# Designing a nanobody against an ArnR1-like winged helix-turn-helix protein

Target, an ArnR1-like winged helix-turn-helix domain-containing protein from Criblamydiaceae: MGKDTKDTKFMLALYDMANERGDIYMPISRYEVGKKIALQDRGVNAICKLLVQANFIRKEDEELVYLTEHGFSLVKNLRKLS

Starting nanobody, numbered sequentially like the target: DVQLVESGGGLVQAGGSLGLSCAASGTLSSFSFMGWYRQAPGKQREMVATSDNDGGTFYADSAKGRFTISRDNAKNTVYLQMNSLKPEDTAVYYCNYIEFREGYTMLTYWGQGTQVTVSS

Backbone model:
Amino acid sequence: MGKDTKDTKFMLALYDMANERGDIYMPISRYEVGKKIALQDRGVNAICKLLVQANFIRKEDEELVYLTEHGFSLVKNLRKLS
Amino acid sequence: DVQLVESGGGLVQAGGSLGLSCAASGTLSSFSFMGWYRQAPGKQREMVATSDNDGGTFYADSAKGRFTISRDNAKNTVYLQMNSLKPEDTAVYYCNYIEFREGYTMLTYWGQGTQVTVSS
Repeated sequence: MGKDTKDTKFMLALYDMANERGDIYMPISRYEVGKKIALQDRGVNAICKLLVQANFIRKEDEELVYLTEHGFSLVKNLRKLS
Repeated sequence: DVQLVESGGGLVQAGGSLGLSCAASGTLSSFSFMGWYRQAPGKQREMVATSDNDGGTFYADSAKGRFTISRDNAKNTVYLQMNSLKPEDTAVYYCNYIEFREGYTMLTYWGQGTQVTVSS
């Protein structure tokens, strides 16, 4: 994995955590995803704002986020580059 | 840098159709999403439709069944055919280009926007 952006680490971790629970679209605590990639809550919130705007994730509530089909396409493409 | 040129907006009656196009130029990535987002007055910008390099297409629920996105990779151009237009579709439509360069920086580019107005 070359020089990371926090955006792509967040997307990959969200996918992995949801997939481990049997549903790649499962809502996951954004702050639990942040802990997985060593990102503080403030950084998580900034990243999620951008990812929601791009429709790679959606908010279910103030804490939970989930992948969209658009976001899953991003994950698949990121895996091809790694 | 990436530059985006949109065209095709305008005024149309409800039930009508419009086609939008957006040509990208500059230093383009082999891994990108191109598509259309829209922003109505007083609302946040929202995705309408996007397409990846591999023919994948993705639609907002409000667009499914009425709008069709297509992409010509040889021309680096994305098209949005909008049918069965409703007054609720009135917005500025923005072309969007999102790329992922080797080394994982996500870069987002926006066009100037083109107004679509659907009268009742």

All structures and binding effects were predicted by scoring modelled interfaces, not measured.

## Phe33 to Tyr

This CDR1 mutation was predicted to be beneficial. Phe33 had packed against target Phe56, His70, Ser73 and Leu74. Tyrosine kept most of that packing and added hydrogen bonds to target Ser73, Asn77 and the Leu74 backbone. A ring tipped with a hydroxyl probably suited this mixed hydrophobic and polar helix surface. The mutant became the template, the design on which further mutations were made.

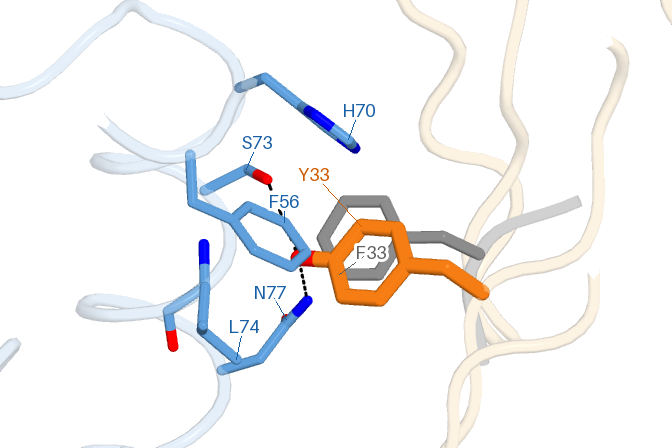
Phe33 (old side chain, gray) to Tyr (new, orange), with target Phe56, His70, Ser73, Leu74 and Asn77 (blue). Dashes in these pictures mark polar contacts in a single prediction; the description keeps to bonds found in a majority of the models.

## Ile98 to Lys

Lysine at this CDR3 position was predicted to be neutral. Like isoleucine, it lay against target Phe56, presumably using its aliphatic stem. The pose shifted: binder Tyr37 and Thr50 lost hydrogen bonds to target Ala54 and His70, while framework Met47 gained a backbone bond to target Gln53. The template kept Ile98.

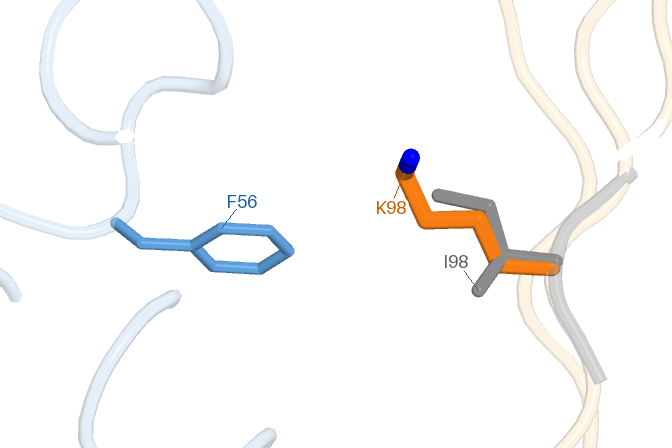
Ile98 to Lys beside target Phe56, with the old binder laid onto the new pose.

## Tyr33 to Phe, Thr50 to Pro, Glu102 to Ile, Tyr104 to Pro

The mutant ranked far lower than the template and could not be placed confidently on the target. It removed the Tyr33 hydroxyl and the CDR2 hydroxyl of Thr50, which had bonded to target His70. Proline can also disrupt a strand. The two CDR3 residues had contributed little contact, but no mutation was isolated.

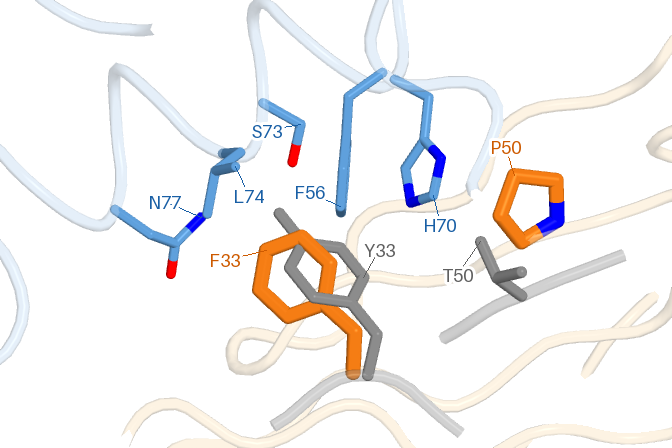
Tyr33 to Phe and Thr50 to Pro, with target Phe56, His70, Ser73, Leu74 and Asn77.

## Tyr33 to Gln, Phe58 to Arg, Ile98 to Leu, Gly103 to Pro

This combination came out far behind in the prediction, with no reliable pose. Tyr33 and CDR2 Phe58 had both covered target His70, so replacing their rings with flexible polar chains plausibly weakened the central packing. Leu98 changed the shape facing target Phe56, and Pro103 may have constrained CDR3.

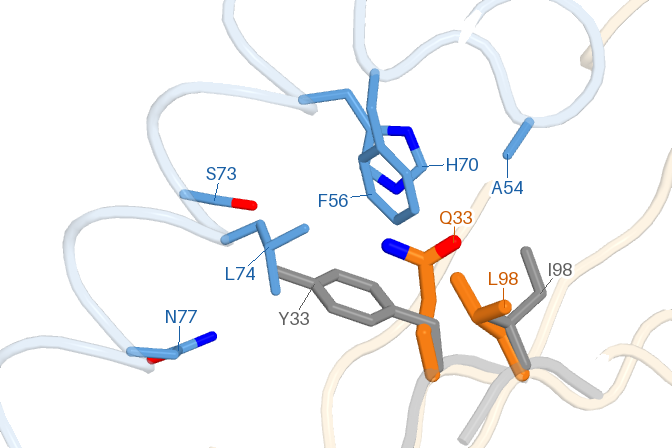
Tyr33 to Gln and Ile98 to Leu, laid onto the earlier pose, near target Ala54, Phe56, His70 and Leu74.

## Tyr104 to Val, Thr105 to Pro, Leu107 to Gln

With these CDR3 mutations, the design ranked higher and became the template. The contacts did not explain why. Before and after, position 104 only grazed target Thr5, position 105 grazed target Thr5 and Asp7, and position 107 had no steady partner. Proline might have stiffened the loop usefully, but it was not tested alone.

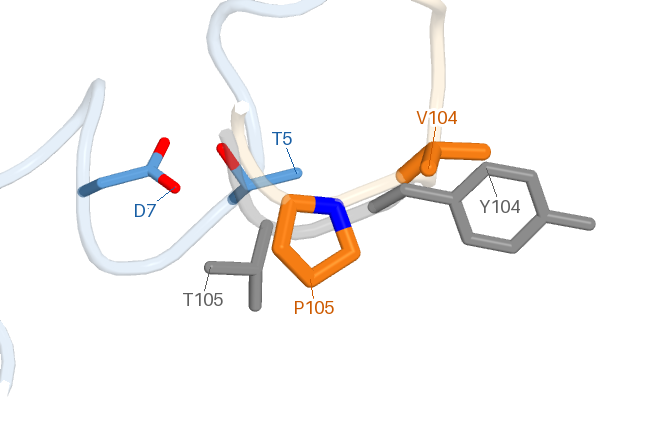
Tyr104 to Val and Thr105 to Pro, near target Thr5 and Asp7.

## Phe31 to Leu, Ser32 to Asn, Glu102 to Pro

The mutant was inferior by the score. In CDR1, Phe31 had rested on target Leu74, Asn77 and Leu81, whereas leucine only brushed the last two. Position 32 remained out of contact. Pro102 removed a negative charge near target Asp4 and packed on target Leu78, Leu81 and Ser82. However, binder Tyr33 lost its hydrogen bonds to target Ser73 and Leu74, which may have outweighed that gain.

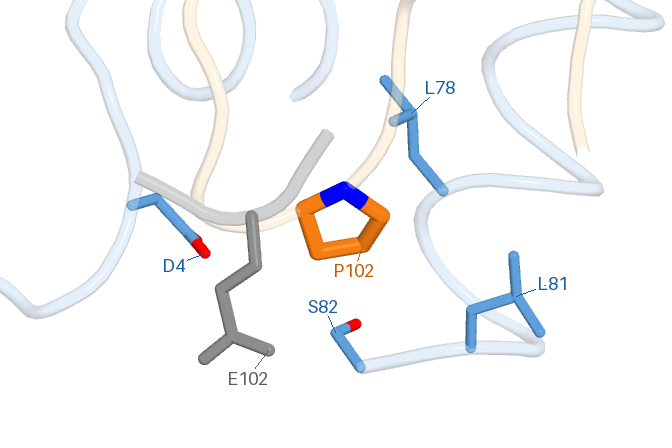
Glu102 to Pro with target Asp4, Leu78, Leu81 and Ser82, the old binder laid onto the new pose.

## Phe31 to Ala

Alanine was predicted to be strongly deleterious. Its methyl group barely reached target Leu81, giving up the ring's packing on target Leu74 and Asn77. Binder Phe100 picked up contacts on that helix but left target Thr8, and binder Asp52 lost its bond to target Asn77. Position 31 appeared to need more bulk.

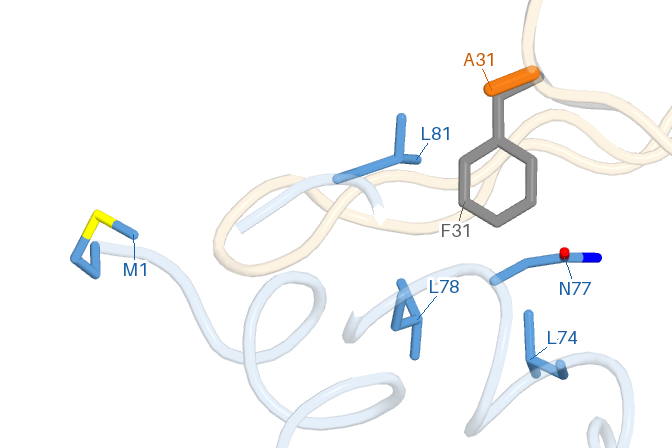
Phe31 to Ala, facing target Leu74, Asn77, Leu78 and Leu81.

## Phe31 to Ile, Tyr33 to Asn, Phe58 to Tyr, Val104 to Asp

These mutations ranked much lower, and the pose was uncertain. Both CDR1 rings were removed, and asparagine was probably too short to reproduce Tyr33's packing and hydrogen bonds. Any effect of Tyr58, where Phe58 had met target His70 and Ser73, or of the peripheral Asp104 could not be separated.

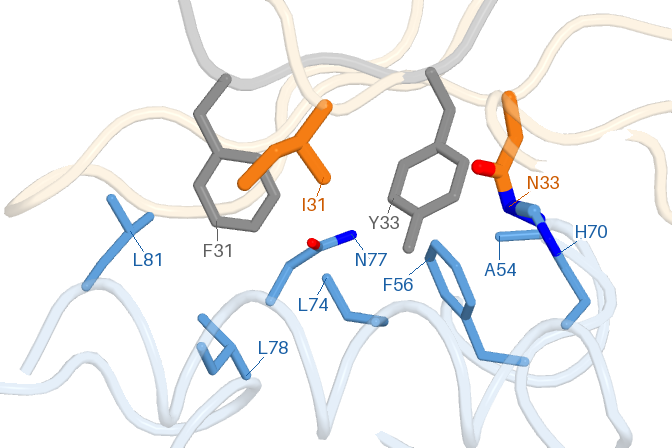
Tyr33 to Asn and Phe31 to Ile, with target Phe56, His70, Leu74, Asn77 and Leu81.

## Phe31 to Tyr, Phe58 to Trp, Phe100 to Leu, Gly103 to Ser

The prediction put this mutant far behind. Tyr31 hydrogen-bonded to target Asn77 but left target Leu74 and Leu81. Trp58 extended to target Glu69, and Ser103 made no steady contact. In CDR3, Leu100 kept target Leu74 but traded target Thr8 and Phe56 for Asn77 and Leu81. The pose shifted, breaking the bonds from binder Thr50 to target His70 and binder Asp52 to target Asn77. The new contacts apparently did not compensate.

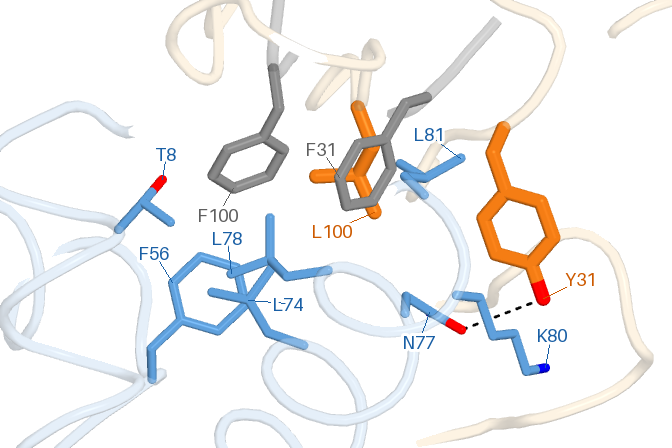
Phe100 to Leu and Phe31 to Tyr, with target Thr8, Phe56, Leu74, Asn77 and Leu81.

## Phe100 to Tyr, Gly103 to Ser, Val104 to Ser, Met106 to Glu

This CDR3 mutant was markedly inferior by the score and had no dependable pose. Met106 had lain on target Leu50, Leu51 and Phe56, a hydrophobic patch likely to disfavor a carboxylate. Tyr100 added polarity where Phe100 had met target Phe56 and Leu74. The serines replaced residues that only skimmed target Thr5.

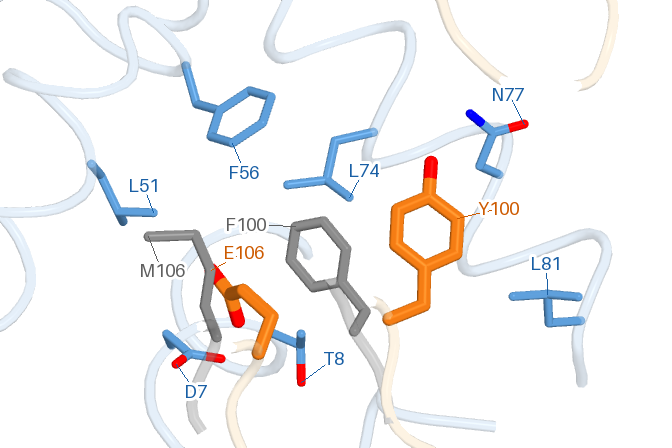
Met106 to Glu and Phe100 to Tyr, laid onto the earlier pose, near target Asp7, Leu51, Phe56 and Leu74.

## Phe58 to Tyr, Phe100 to Ile, Gly103 to Arg

Together these were predicted to be highly deleterious. Tyr58 preserved the packing on target His70 and Ser73, and Arg103 reached target Gly2. Ile100 held only target Leu74, losing target Thr8 and Phe56. A shorter side chain seemed unable to bridge this surface as phenylalanine had, although the effect was not isolated.

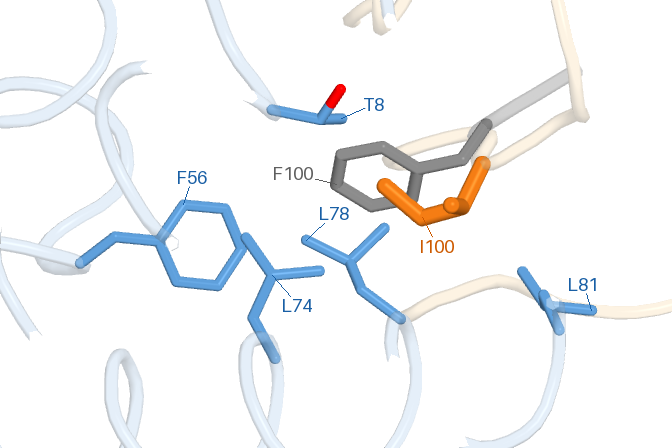
Phe100 to Ile, with target Thr8, Phe56, Leu74, Leu78 and Leu81.

## Ile98 to Glu, Glu102 to Ser, Gly103 to Ser, Val104 to Leu

The mutant ranked far below the template, without a convincing pose. Ile98 had packed on target Ala54 and Phe56. Since lysine had been tolerated in an earlier template, charge alone was an inadequate explanation. Glutamate's shorter stem and negative tip may have fitted poorly, or the three outer mutations may have disturbed CDR3.

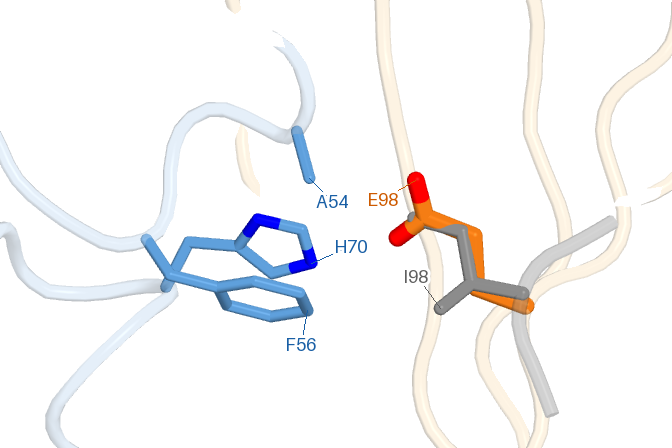
Ile98 to Glu, beside target Ala54, Phe56 and His70.

## Phe31 to Leu

On its own, leucine came out behind in the prediction, though less severely than alanine. It retained target Asn77 but lost target Leu74 and Leu81, and framework Tyr37 and Met47 also lost some packing. In this template, the larger ring apparently covered the helix better.

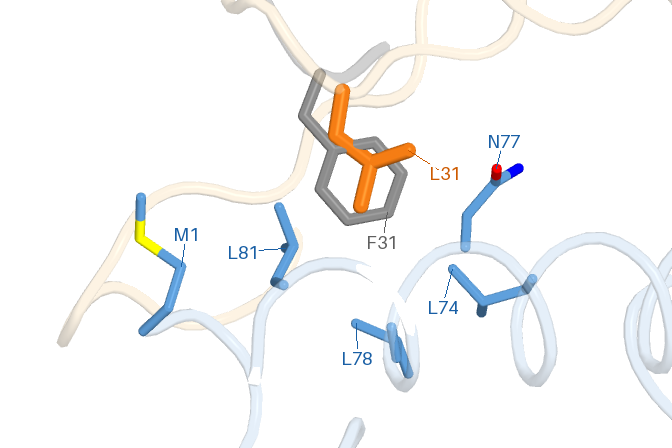
Phe31 to Leu, facing target Leu74, Asn77, Leu78 and Leu81.

## Ser29 to Ala, Phe31 to Leu, Asp54 to Gly, Glu102 to Pro

This mutant was superior by the score and became the template. Leu31 packed on target Asn77 and Leu81. Ala29, Gly54 and Pro102 had no steady contacts, so CDR2 gave up Asp54's salt bridge to target Lys80, while CDR3 shed Glu102's like charge near target Asp4. Binder Asp52 gained a hydrogen bond to target Ser73, and binder Phe100 exchanged target Thr8 for Leu78.

Leu31 had ranked lower both alone and with Asn32 and Pro102, so its context mattered. Relieved repulsion or a better CDR2 turn may have helped, but no single mutation could be credited.

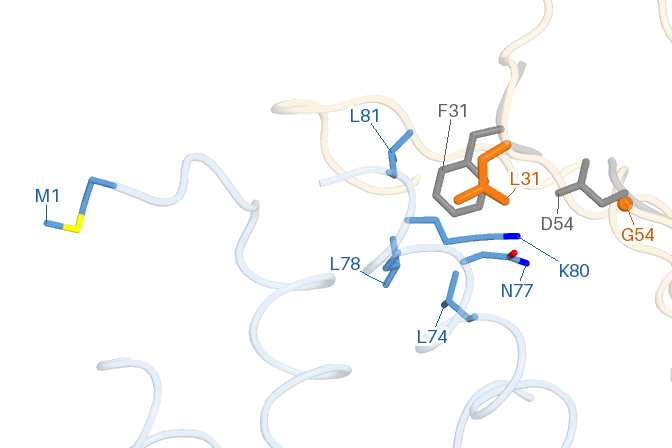
Phe31 to Leu and Asp54 to Gly, with target Leu74, Asn77, Lys80 and Leu81.

## Phe100 to Val, Pro102 to Leu, Pro105 to Leu

These CDR3 mutations ranked substantially lower. Val100 retained target Leu74 but lost target Phe56 and Leu78, and binder Met106 left target Leu50 and Leu51. Leu102 reached target Leu81, and Leu105 added target Asp7 to its contact with Thr5. Such peripheral gains probably could not replace central hydrophobic packing.

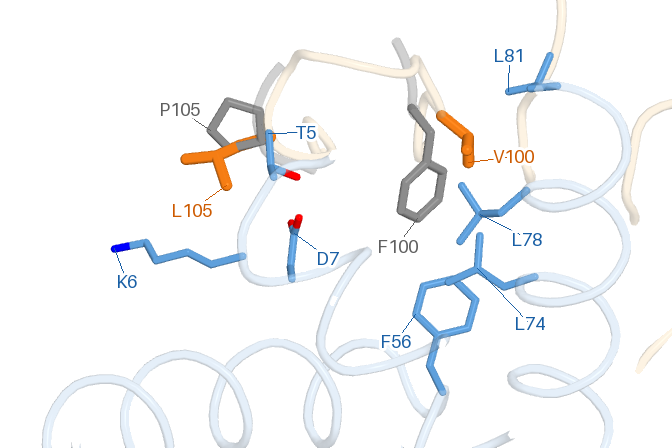
Phe100 to Val and Pro105 to Leu, with target Thr5, Asp7, Phe56, Leu74 and Leu78.

## Pro102 to Leu, Gly103 to Lys, Pro105 to Tyr

A strongly deleterious effect was predicted. Unlike glycine, Lys103 formed hydrogen bonds, to target Thr8 and Leu81. Leu102 stayed out of contact, and Tyr105 packed on target Thr5 as proline had. Binder Asp52 lost target Ser73 and binder Phe100 lost target Leu78, but the contacts hardly explained so large a drop. Replacing the glycine and both prolines may have altered the loop's preferred shape.

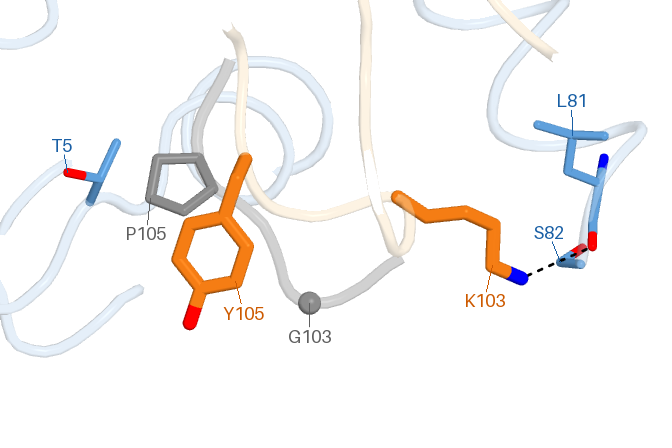
Gly103 to Lys and Pro105 to Tyr with target Thr5, Leu81 and Ser82, the old binder laid onto the new pose.

## Leu31 to Arg, Tyr33 to Phe, Arg101 to Tyr, Pro105 to Ile

The mutant came out behind the template in the prediction. Arg31 placed a positive charge near target Lys80, and Phe33 kept tyrosine's packing without its hydrogen bonds. Tyr101 merely grazed target Leu81, while Ile105 left target Thr5. The pose shifted, costing binder Tyr37 and Thr50 their bonds to target Ala54 and His70. Repulsion and the missing hydroxyl were both plausible causes.

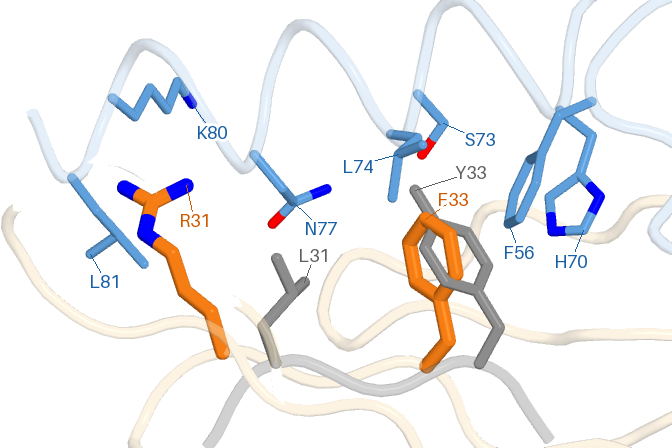
Tyr33 to Phe and Leu31 to Arg, with target Ser73, Leu74, Asn77, Lys80 and Leu81.

## Thr50 to Glu, Pro102 to Asp, Gly103 to Asp, Pro105 to Lys

This set was far inferior by the score. Glu50 still touched target His70 but lacked threonine's hydrogen bond, and binder Met47 lost that histidine too. Asp102 formed a salt bridge with target Lys3, Asp103 touched target Met1, and Lys105 brushed target Asp7. Contacts at the target's N-terminus apparently did not offset the losses around target His70 or the changes to the loop.

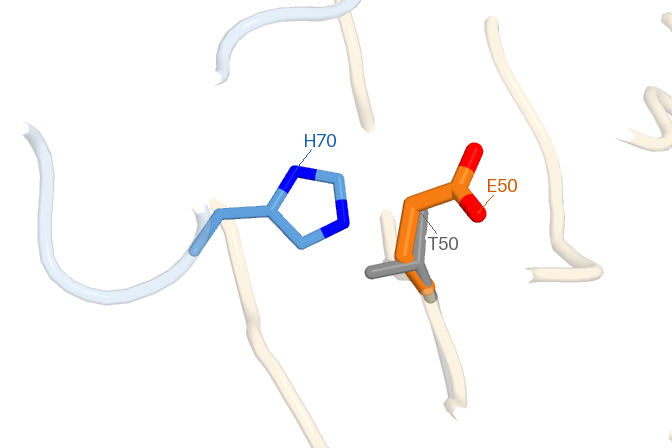
Thr50 to Glu, beside target His70.

## The final design and what the target wants

The best design was the template carrying Ala29, Leu31, Tyr33, Gly54, Pro102, Val104, Pro105 and Gln107. It ranked far higher than the starting nanobody, and its interface was predicted with confidence.

Final sequence: DVQLVESGGGLVQAGGSLGLSCAASGTLASLSYMGWYRQAPGKQREMVATSDNGGGTFYADSAKGRFTISRDNAKNTVYLQMNSLKPEDTAVYYCNYIEFRPGVPMQTYWGQGTQVTVSS

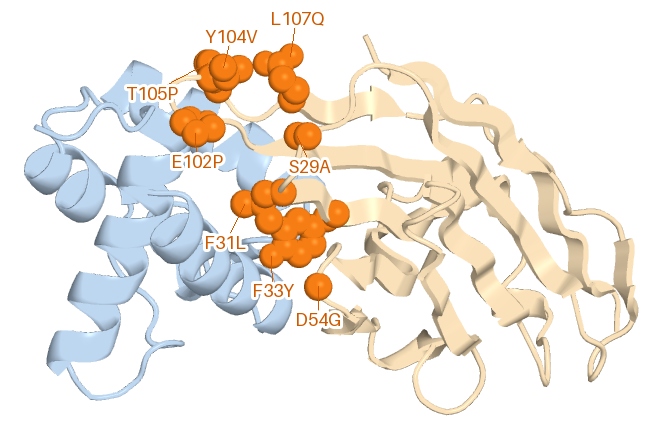
The final complex, with the target pale blue, the binder pale orange and side chains differing from the start as orange spheres.

The predictions favored hydrophobic packing around target Phe56 and Leu74, combined with hydrogen bonds along the helix bearing target His70, Ser73 and Asn77. Binder Tyr33 supplied both and was the only mutation shown to help by itself. Binder Phe100 spanned target Phe56, Leu74 and Leu78, Met106 covered target Leu50, Leu51 and Phe56, and Ile98 met target Ala54 and Phe56, although lysine was tolerated there. Binder position 31 suited a sizeable hydrophobe, with leucine favored only in combination.

Around this core, the favored designs kept the binder's short polar Thr50 against target His70 and Asp52 against target Ser73 and Asn77. Aromatic Phe58 lay on the same helix, and framework Tyr37 and Met47 held target Ala54 and Asn55.

The predictions disfavored alanine at binder position 31. Less certainly, because the mutations came in groups, they argued against losing the Tyr33 ring or hydroxyl, shrinking Phe100, placing acids at binder positions 50, 98 or 106, and replacing Gly103 or the CDR3 prolines. New contacts at the rim were no reason to give up the central packing.